A glutamate juts from a helix of our target, a DUF7674 domain-containing protein from Dialister, and the CDR3 loop of a nanobody gathers around it. Everything we say here about structures and binding comes from computed predictions, not measurements.

Here is the target: MDKEEFCSAYVAWFPENEERYREHKREFPHILLHVFSVFAVNIPMAEAYEGKDRAGFEKFCSFVEYAWRKADDEVLNVLDTTVLEGISENLPMWTAFGNCIHEDFRTYINTVLIRQNVMMSDVPPLC

And here is the starting nanobody: QVQLVESGGGLVQAGGSLRLSCAASGRTFSIKAMGWFRRAPGKEREFVATILWLLGYAFYTDSVKGRFTISRDHAKNTVSLQMNSLRPEDTAVYYCAAAGKYRMIKIPANYDYWGQGTRVTVSA

The predicted pose of the binder on its target:
Amino acid sequence: MDKEEFCSAYVAWFPENEERYREHKREFPHILLHVFSVFAVNIPMAEAYEGKDRAGFEKFCSFVEYAWRKADDEVLNVLDTTVLEGISENLPMWTAFGNCIHEDFRTYINTVLIRQNVMMSDVPPLC
Amino acid sequence: QVQLVESGGGLVQAGGSLRLSCAASGRTFSIKAMGWFRRAPGKEREFVATILWLLGYAFYTDSVKGRFTISRDHAKNTVSLQMNSLRPEDTAVYYCAAAGKYRMIKIPANYDYWGQGTRVTVSA
Repeated sequence: MDKEEFCSAYVAWFPENEERYREHKREFPHILLHVFSVFAVNIPMAEAYEGKDRAGFEKFCSFVEYAWRKADDEVLNVLDTTVLEGISENLPMWTAFGNCIHEDFRTYINTVLIRQNVMMSDVPPLC
Repeated sequence: QVQLVESGGGLVQAGGSLRLSCAASGRTFSIKAMGWFRRAPGKEREFVATILWLLGYAFYTDSVKGRFTISRDHAKNTVSLQMNSLRPEDTAVYYCAAAGKYRMIKIPANYDYWGQGTRVTVSA
């Protein structure tokens, strides 16, 4: 999954949010995947969590895991350094995210990202 | 627990330039965005410019695009606003703001920390 495929998958998973993709394309001459992910994934995911939209939040968690399983190096860097950093902004949300994903993704986050100090945030391992 | 201190405001003639600076202190590692809002006399506080702290991408309100430049200095924990080609309608109190979470950047309520404001007056 390259950055173009990431955007296509996002619109397929969240057709109601296609305007977030169109806004990004109007603002930038090309896809800036870090910036797109903040506005299309992190922000609405946090809004769903804070608004107690459990199904909406869990759908974003599943999308992040789906992208992680298929990511090329560029998409993986965006997931590791932007998407996951954004989820870690709120410790209860970080814990809820960990509960929504499968064990292999939790193990990756705990061993590759947290243990090796890749994340800027000082968050606990996911259970 | 972030404190913001602005500087660089003043009086300038139309067509002139000013540089605003904002120094952040405290728990600055949590900052996700820093930027500038302004309040003109008799008006509501409006978005001017914001930079995503870690990513370095800047966003501007349409009326300042091409004239204003926001920049960051991670080493000094500062954000600056270079204001060129100033107009009388740029007259306002300018506020530095910072957010500790990713939220929509143009909404004042989404910023957790605010400076005291610095006055910019642009004479005709």

We number each chain sequentially, without an antibody scheme, so that glutamate is target E89. Substitutions are always in the binder.

We begin with L55→R, in CDR2, where the leucine rests against target H34. Predicted binding after this substitution is far weaker. The mutant finds no reliable placement, perhaps because a long, charged side chain suits this contact poorly.

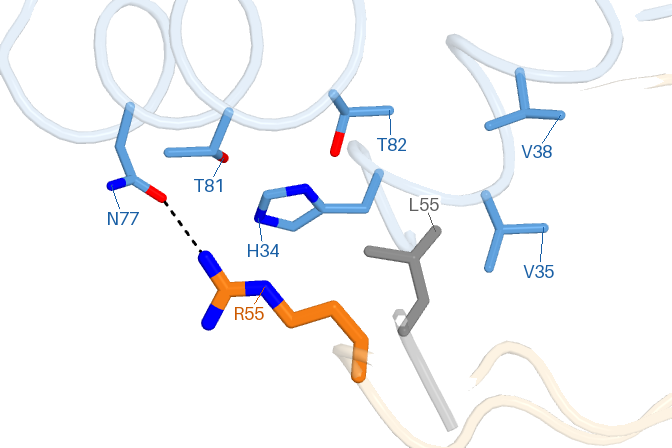
L55→R near target H34, V35 and T82, with the old side chain gray, the new one orange and target residues blue. Here and below, any dashes link polar atoms that lie close in one sampled model; the text counts only contacts that most of the models share.

Now take K101→R with Y102→L, in CDR3. The lysine leans on target E89; the tyrosine lies against target V38, N42 and G86 and makes a backbone hydrogen bond to E89. Bearing both substitutions, the binder is expected to bind much less strongly. No dependable structure emerges, and this mutant cannot apportion the blame.

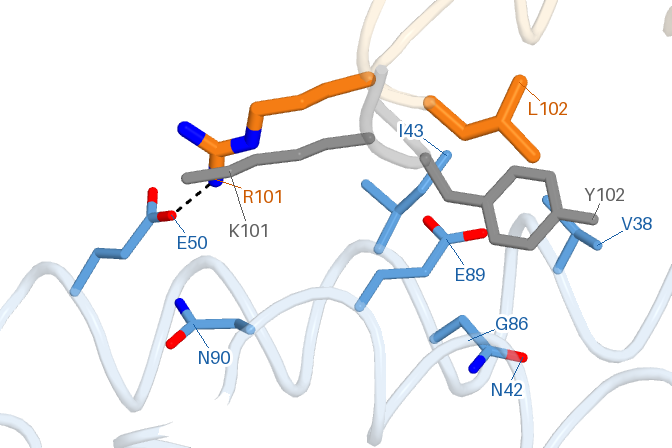
K101→R and Y102→L beside target V38, N42, G86 and E89.

Next we pair L55→K, at the target H34 contact, with I105→W, in CDR3, where isoleucine touches target F39. According to the prediction, this mutant binds far worse than the running best. Its placement is uncertain; charge at 55, bulk at 105, or both could be responsible.

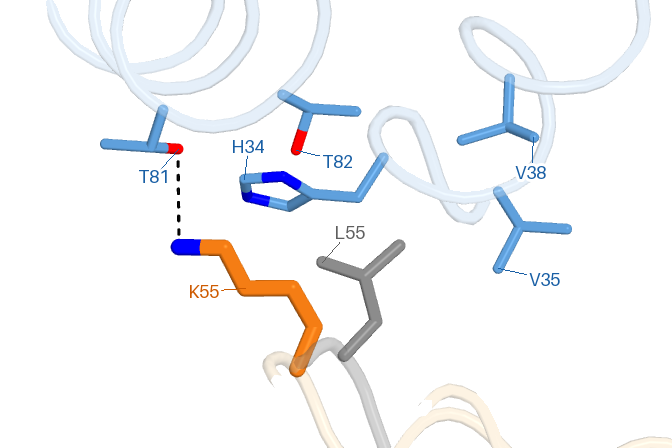
L55→K beside target H34, V35 and V38.

L54→R replaces a CDR2 leucine that has no consistent target contact. The computed verdict is a gain, and we carry it forward. The arginine hydrogen-bonds to target T82 and the backbone of T81, while binder K32 picks up a salt bridge to target E85. Arginine's length and hydrogen-bond donors probably let it engage polar groups that leucine cannot.

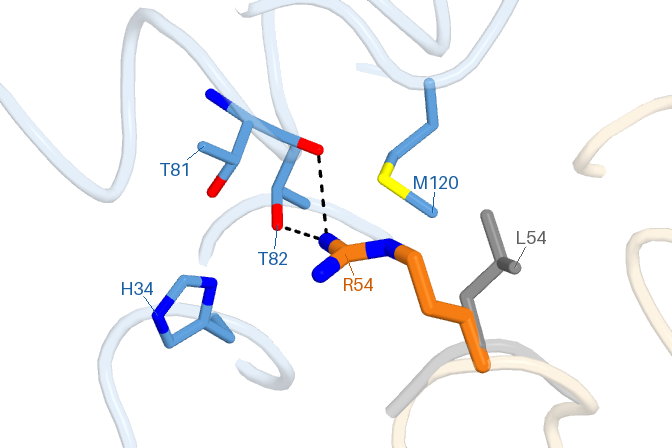
L54→R near target T81 and T82.

Consider K101→R alone, at the lysine against target E89. With it, the modelled complex seems about as tightly bound. Arginine keeps that contact and adds a salt bridge to target E50, yet the extra pairing brings no evident benefit. We keep lysine.

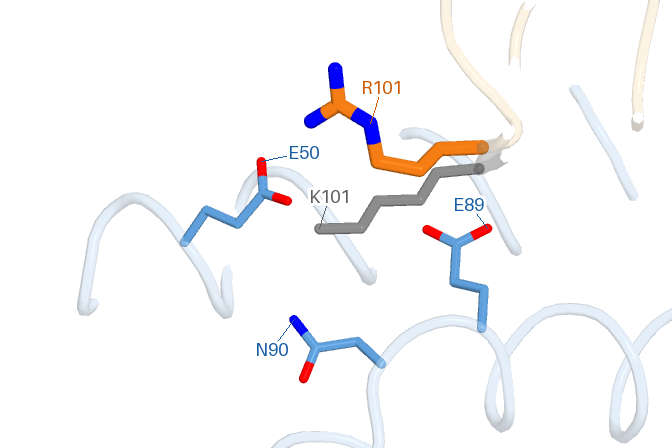
K101→R with target E50, E89 and N90.

R103→H changes the CDR3 arginine that forms salt bridges with target E50 and E89. Binding afterward is predicted to be far weaker. We get no trustworthy arrangement; histidine, shorter and mostly neutral, presumably cannot serve those glutamates.

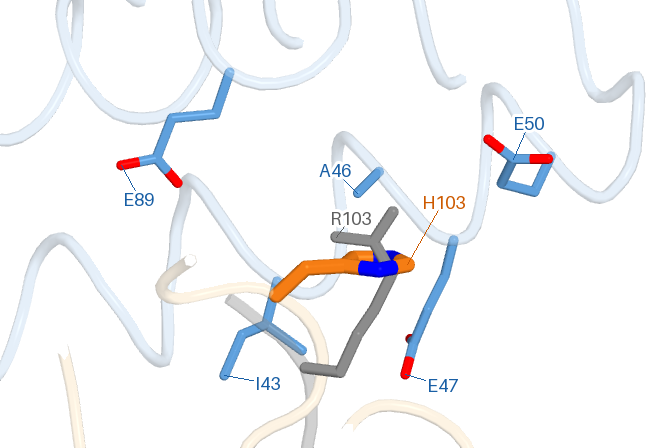
R103→H among target I43, E50 and E89.

Now combine R54→G, where arginine bonds to target T81 and T82, with Y102→A, where the ring covers target V38, N42 and G86. Bearing these, the binder holds the target much less strongly in the prediction. It settles nowhere convincingly, and either truncation might explain that.

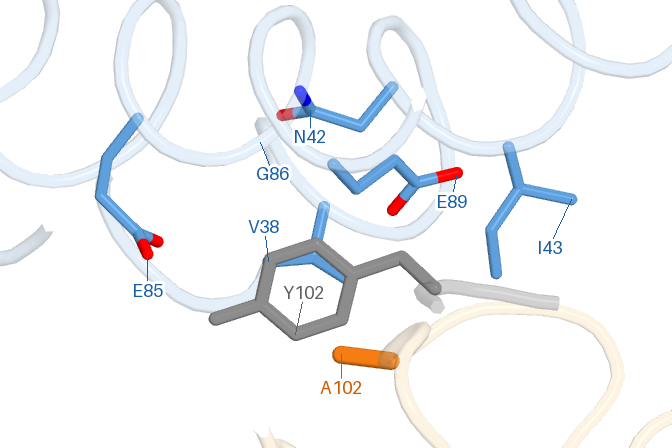
Y102→A from the double mutant, overlaid on the earlier design's pose near target V38, N42 and G86.

What about Y102→A by itself, at that same patch? According to the prediction, it binds far worse than the running best. Again there is no reliable placement, so removing the ring is enough, probably because a methyl group covers so little surface.

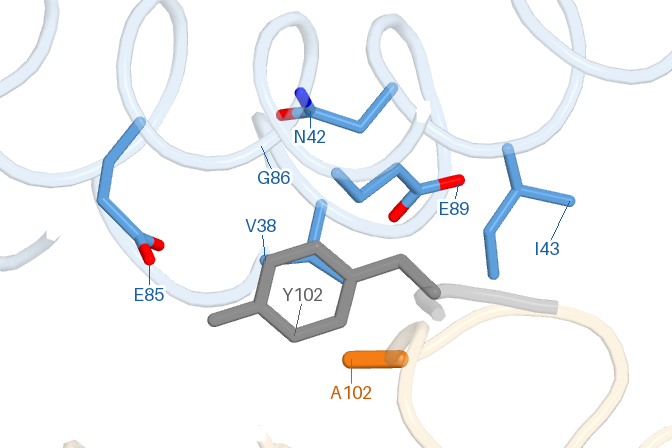
Y102→A alone, overlaid on the earlier design's pose beside target V38, N42 and E89.

R54→Q puts glutamine where arginine reaches target T81 and T82. The computed verdict is a large loss, with no well-defined complex. Shorter reach and lost charge may contribute, but leucine supported a complex without those hydrogen bonds, so the contacts don't explain the size of the drop.

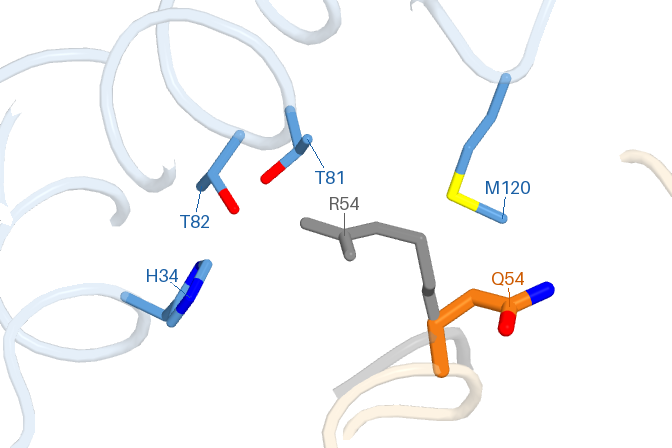
R54→Q near target H34, T81 and T82.

Next comes Y102→L alone, replacing the ring over target V38, N42 and G86. With it, the modelled complex seems more loosely bound. Leucine only grazes target V38 and I43. Binder K32 switches from target E85 to E89, while binder R54 pairs with E85 and binder F59 touches target E27. Binder K101 leaves E89, and binder R103 loses target E50. The tyrosine apparently helps position its neighbours.

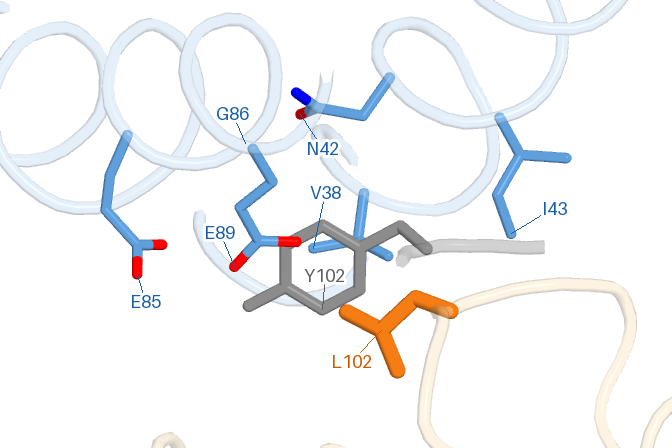
Y102→L among target V38, N42, I43 and G86.

M104→E changes a CDR3 methionine lying against target I43. Predicted binding after this substitution is stronger, and it joins R54 in the running best. Glutamate still touches I43 and adds a salt bridge to target R20, which seems to outweigh the like charge of nearby target E47.

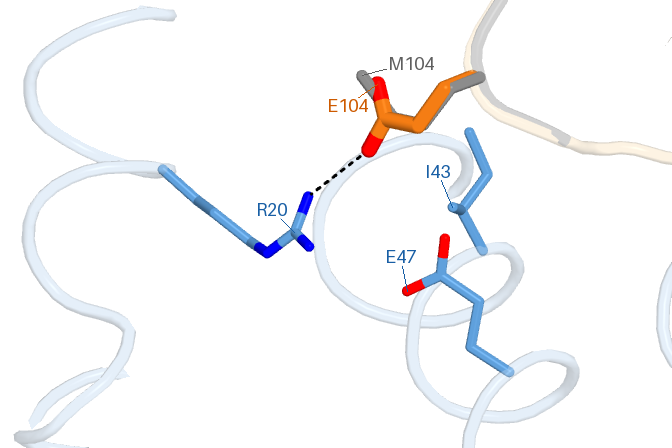
M104→E with target R20, I43 and E47.

R103→A takes us back to the arginine bridging target E50 and E89. Bearing alanine, the binder is expected to bind much less strongly. The new residue merely brushes target I43. Although binder K32 now pairs with E89, binder K101 and Y102 lose their contacts there, suggesting that the arginine anchors the loop.

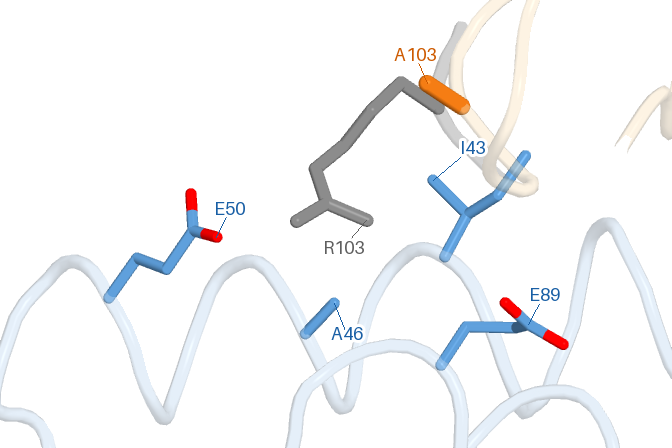
R103→A near target I43, E50 and E89.

Now we pair R103→K, at those same salt bridges, with F59→N, in CDR2, where phenylalanine meets target F28 and F39. According to the prediction, this mutant binds worse than the running best. Asparagine makes no lasting contact, and lysine, despite its charge, only skims target I43. Elsewhere, contacts shift: binder L52 meets target F39, but binder Y57 leaves target L32. Lost aromatic packing and lost salt bridges could both contribute.

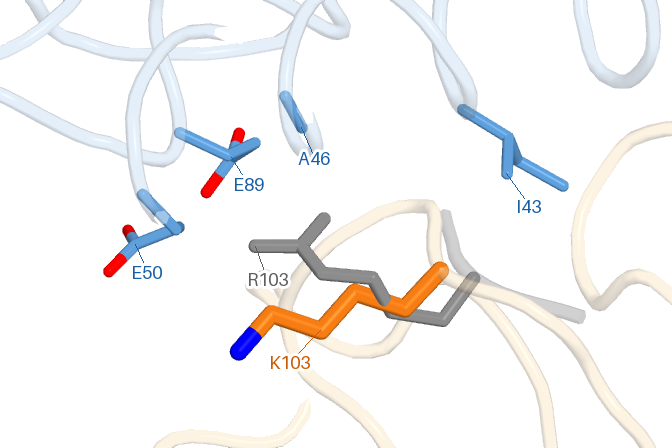
R103→K beside target I43, E50 and E89.

L55→F and Y57→F come together in CDR2. In the running best, the leucine touches target H34 and V35, and the tyrosine touches target L32 and V35. With both substitutions, the modelled complex seems looser. F57 keeps the tyrosine's partners, while F55 trades V35 for target T82, and binder R54 adds a hydrogen bond to target T81. A poorer fit at 55 is plausible, though we cannot exclude the missing hydroxyl at 57.

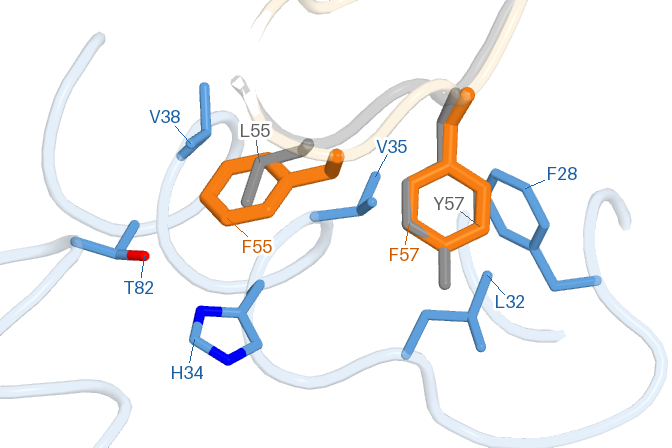
L55→F and Y57→F near target L32, H34, V35 and T82.

Take K101→S with E104→M. The lysine touches target E89; the glutamate pairs with target R20 and rests on I43. Predicted binding after these substitutions is far weaker, and no credible arrangement appears. An earlier running best formed a complex with methionine at 104, so shortening the lysine probably matters beyond the lost salt bridge.

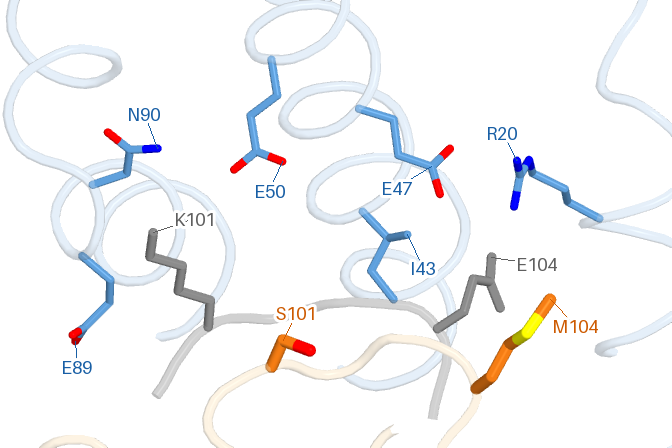
K101→S and E104→M with target R20, I43 and E89.

Next are F59→W, at the ring against target F28 and F39, and A99→V, at a CDR3 position with no consistent target contact. Bearing both, the binder is predicted to bind more strongly, and both go forward. Tryptophan spreads across target E27, F28, V35 and F39 and hydrogen-bonds to E27, while valine gains no steady partner. The larger ring offers a plausible explanation, but valine could shape the loop, and neither is tested alone.

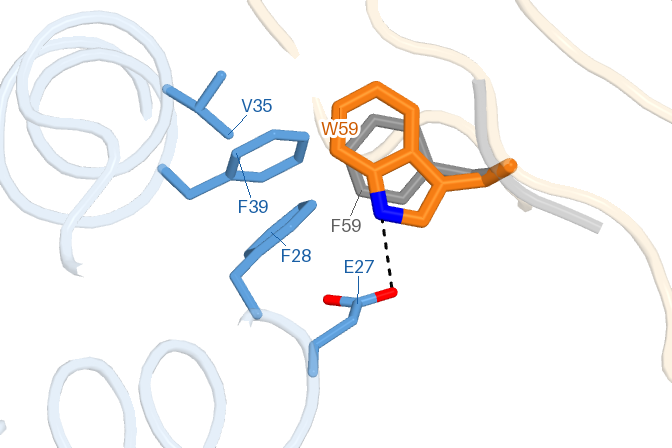
F59→W among target E27, F28, V35 and F39.

On this background we try Y102→A, where tyrosine still covers target V38, N42 and G86. According to the prediction, the mutant binds far worse than the running best. It has no dependable placement, so the gains elsewhere apparently cannot replace that ring.

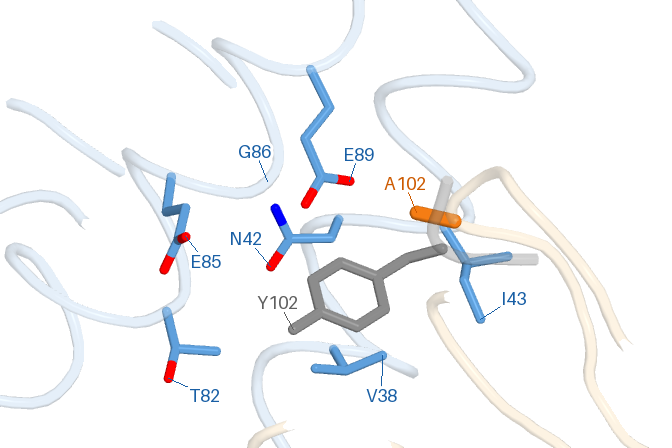
Y102→A near target V38, N42, G86 and E89.

Our best design overall carries L54→R, F59→W, A99→V and M104→E. It is predicted to bind far better than the start, with a confidently modelled interface.

Here is its sequence: QVQLVESGGGLVQAGGSLRLSCAASGRTFSIKAMGWFRRAPGKEREFVATILWRLGYAWYTDSVKGRFTISRDHAKNTVSLQMNSLRPEDTAVYYCAAVGKYREIKIPANYDYWGQGTRVTVSA

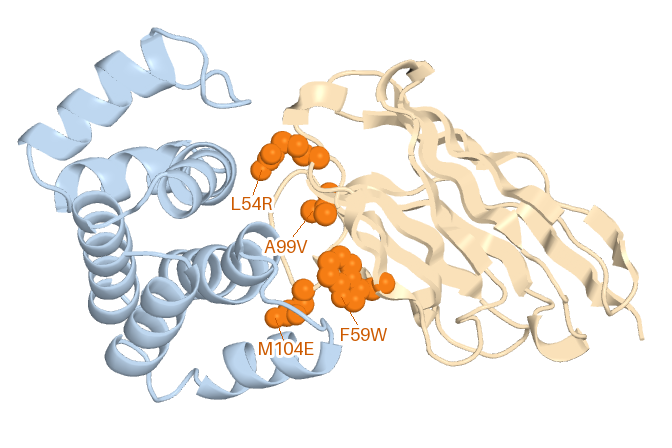
The whole final complex, with the target pale blue, the binder pale orange and the side chains that differ from the start as orange spheres.

So what does this target want? In CDR3, the predictions favor tyrosine at 102 over target V38, N42 and G86, and arginine at 103 bridging target E50 and E89. They favor a long, positive side chain at 101 beside E89, and glutamate at 104 facing target R20.

In CDR2, they favor arginine at 54 reaching target T81 and T82, leucine at 55 against target H34, and aromatic rings at 57 and 59 over the target's hydrophobic patch, with tryptophan at 59 accompanied by valine at 99.

They argue against shrinking 102, replacing arginine 103, or putting glutamine at 54 or positive charge at 55. And even where the target offers another salt bridge, making it need not improve predicted binding.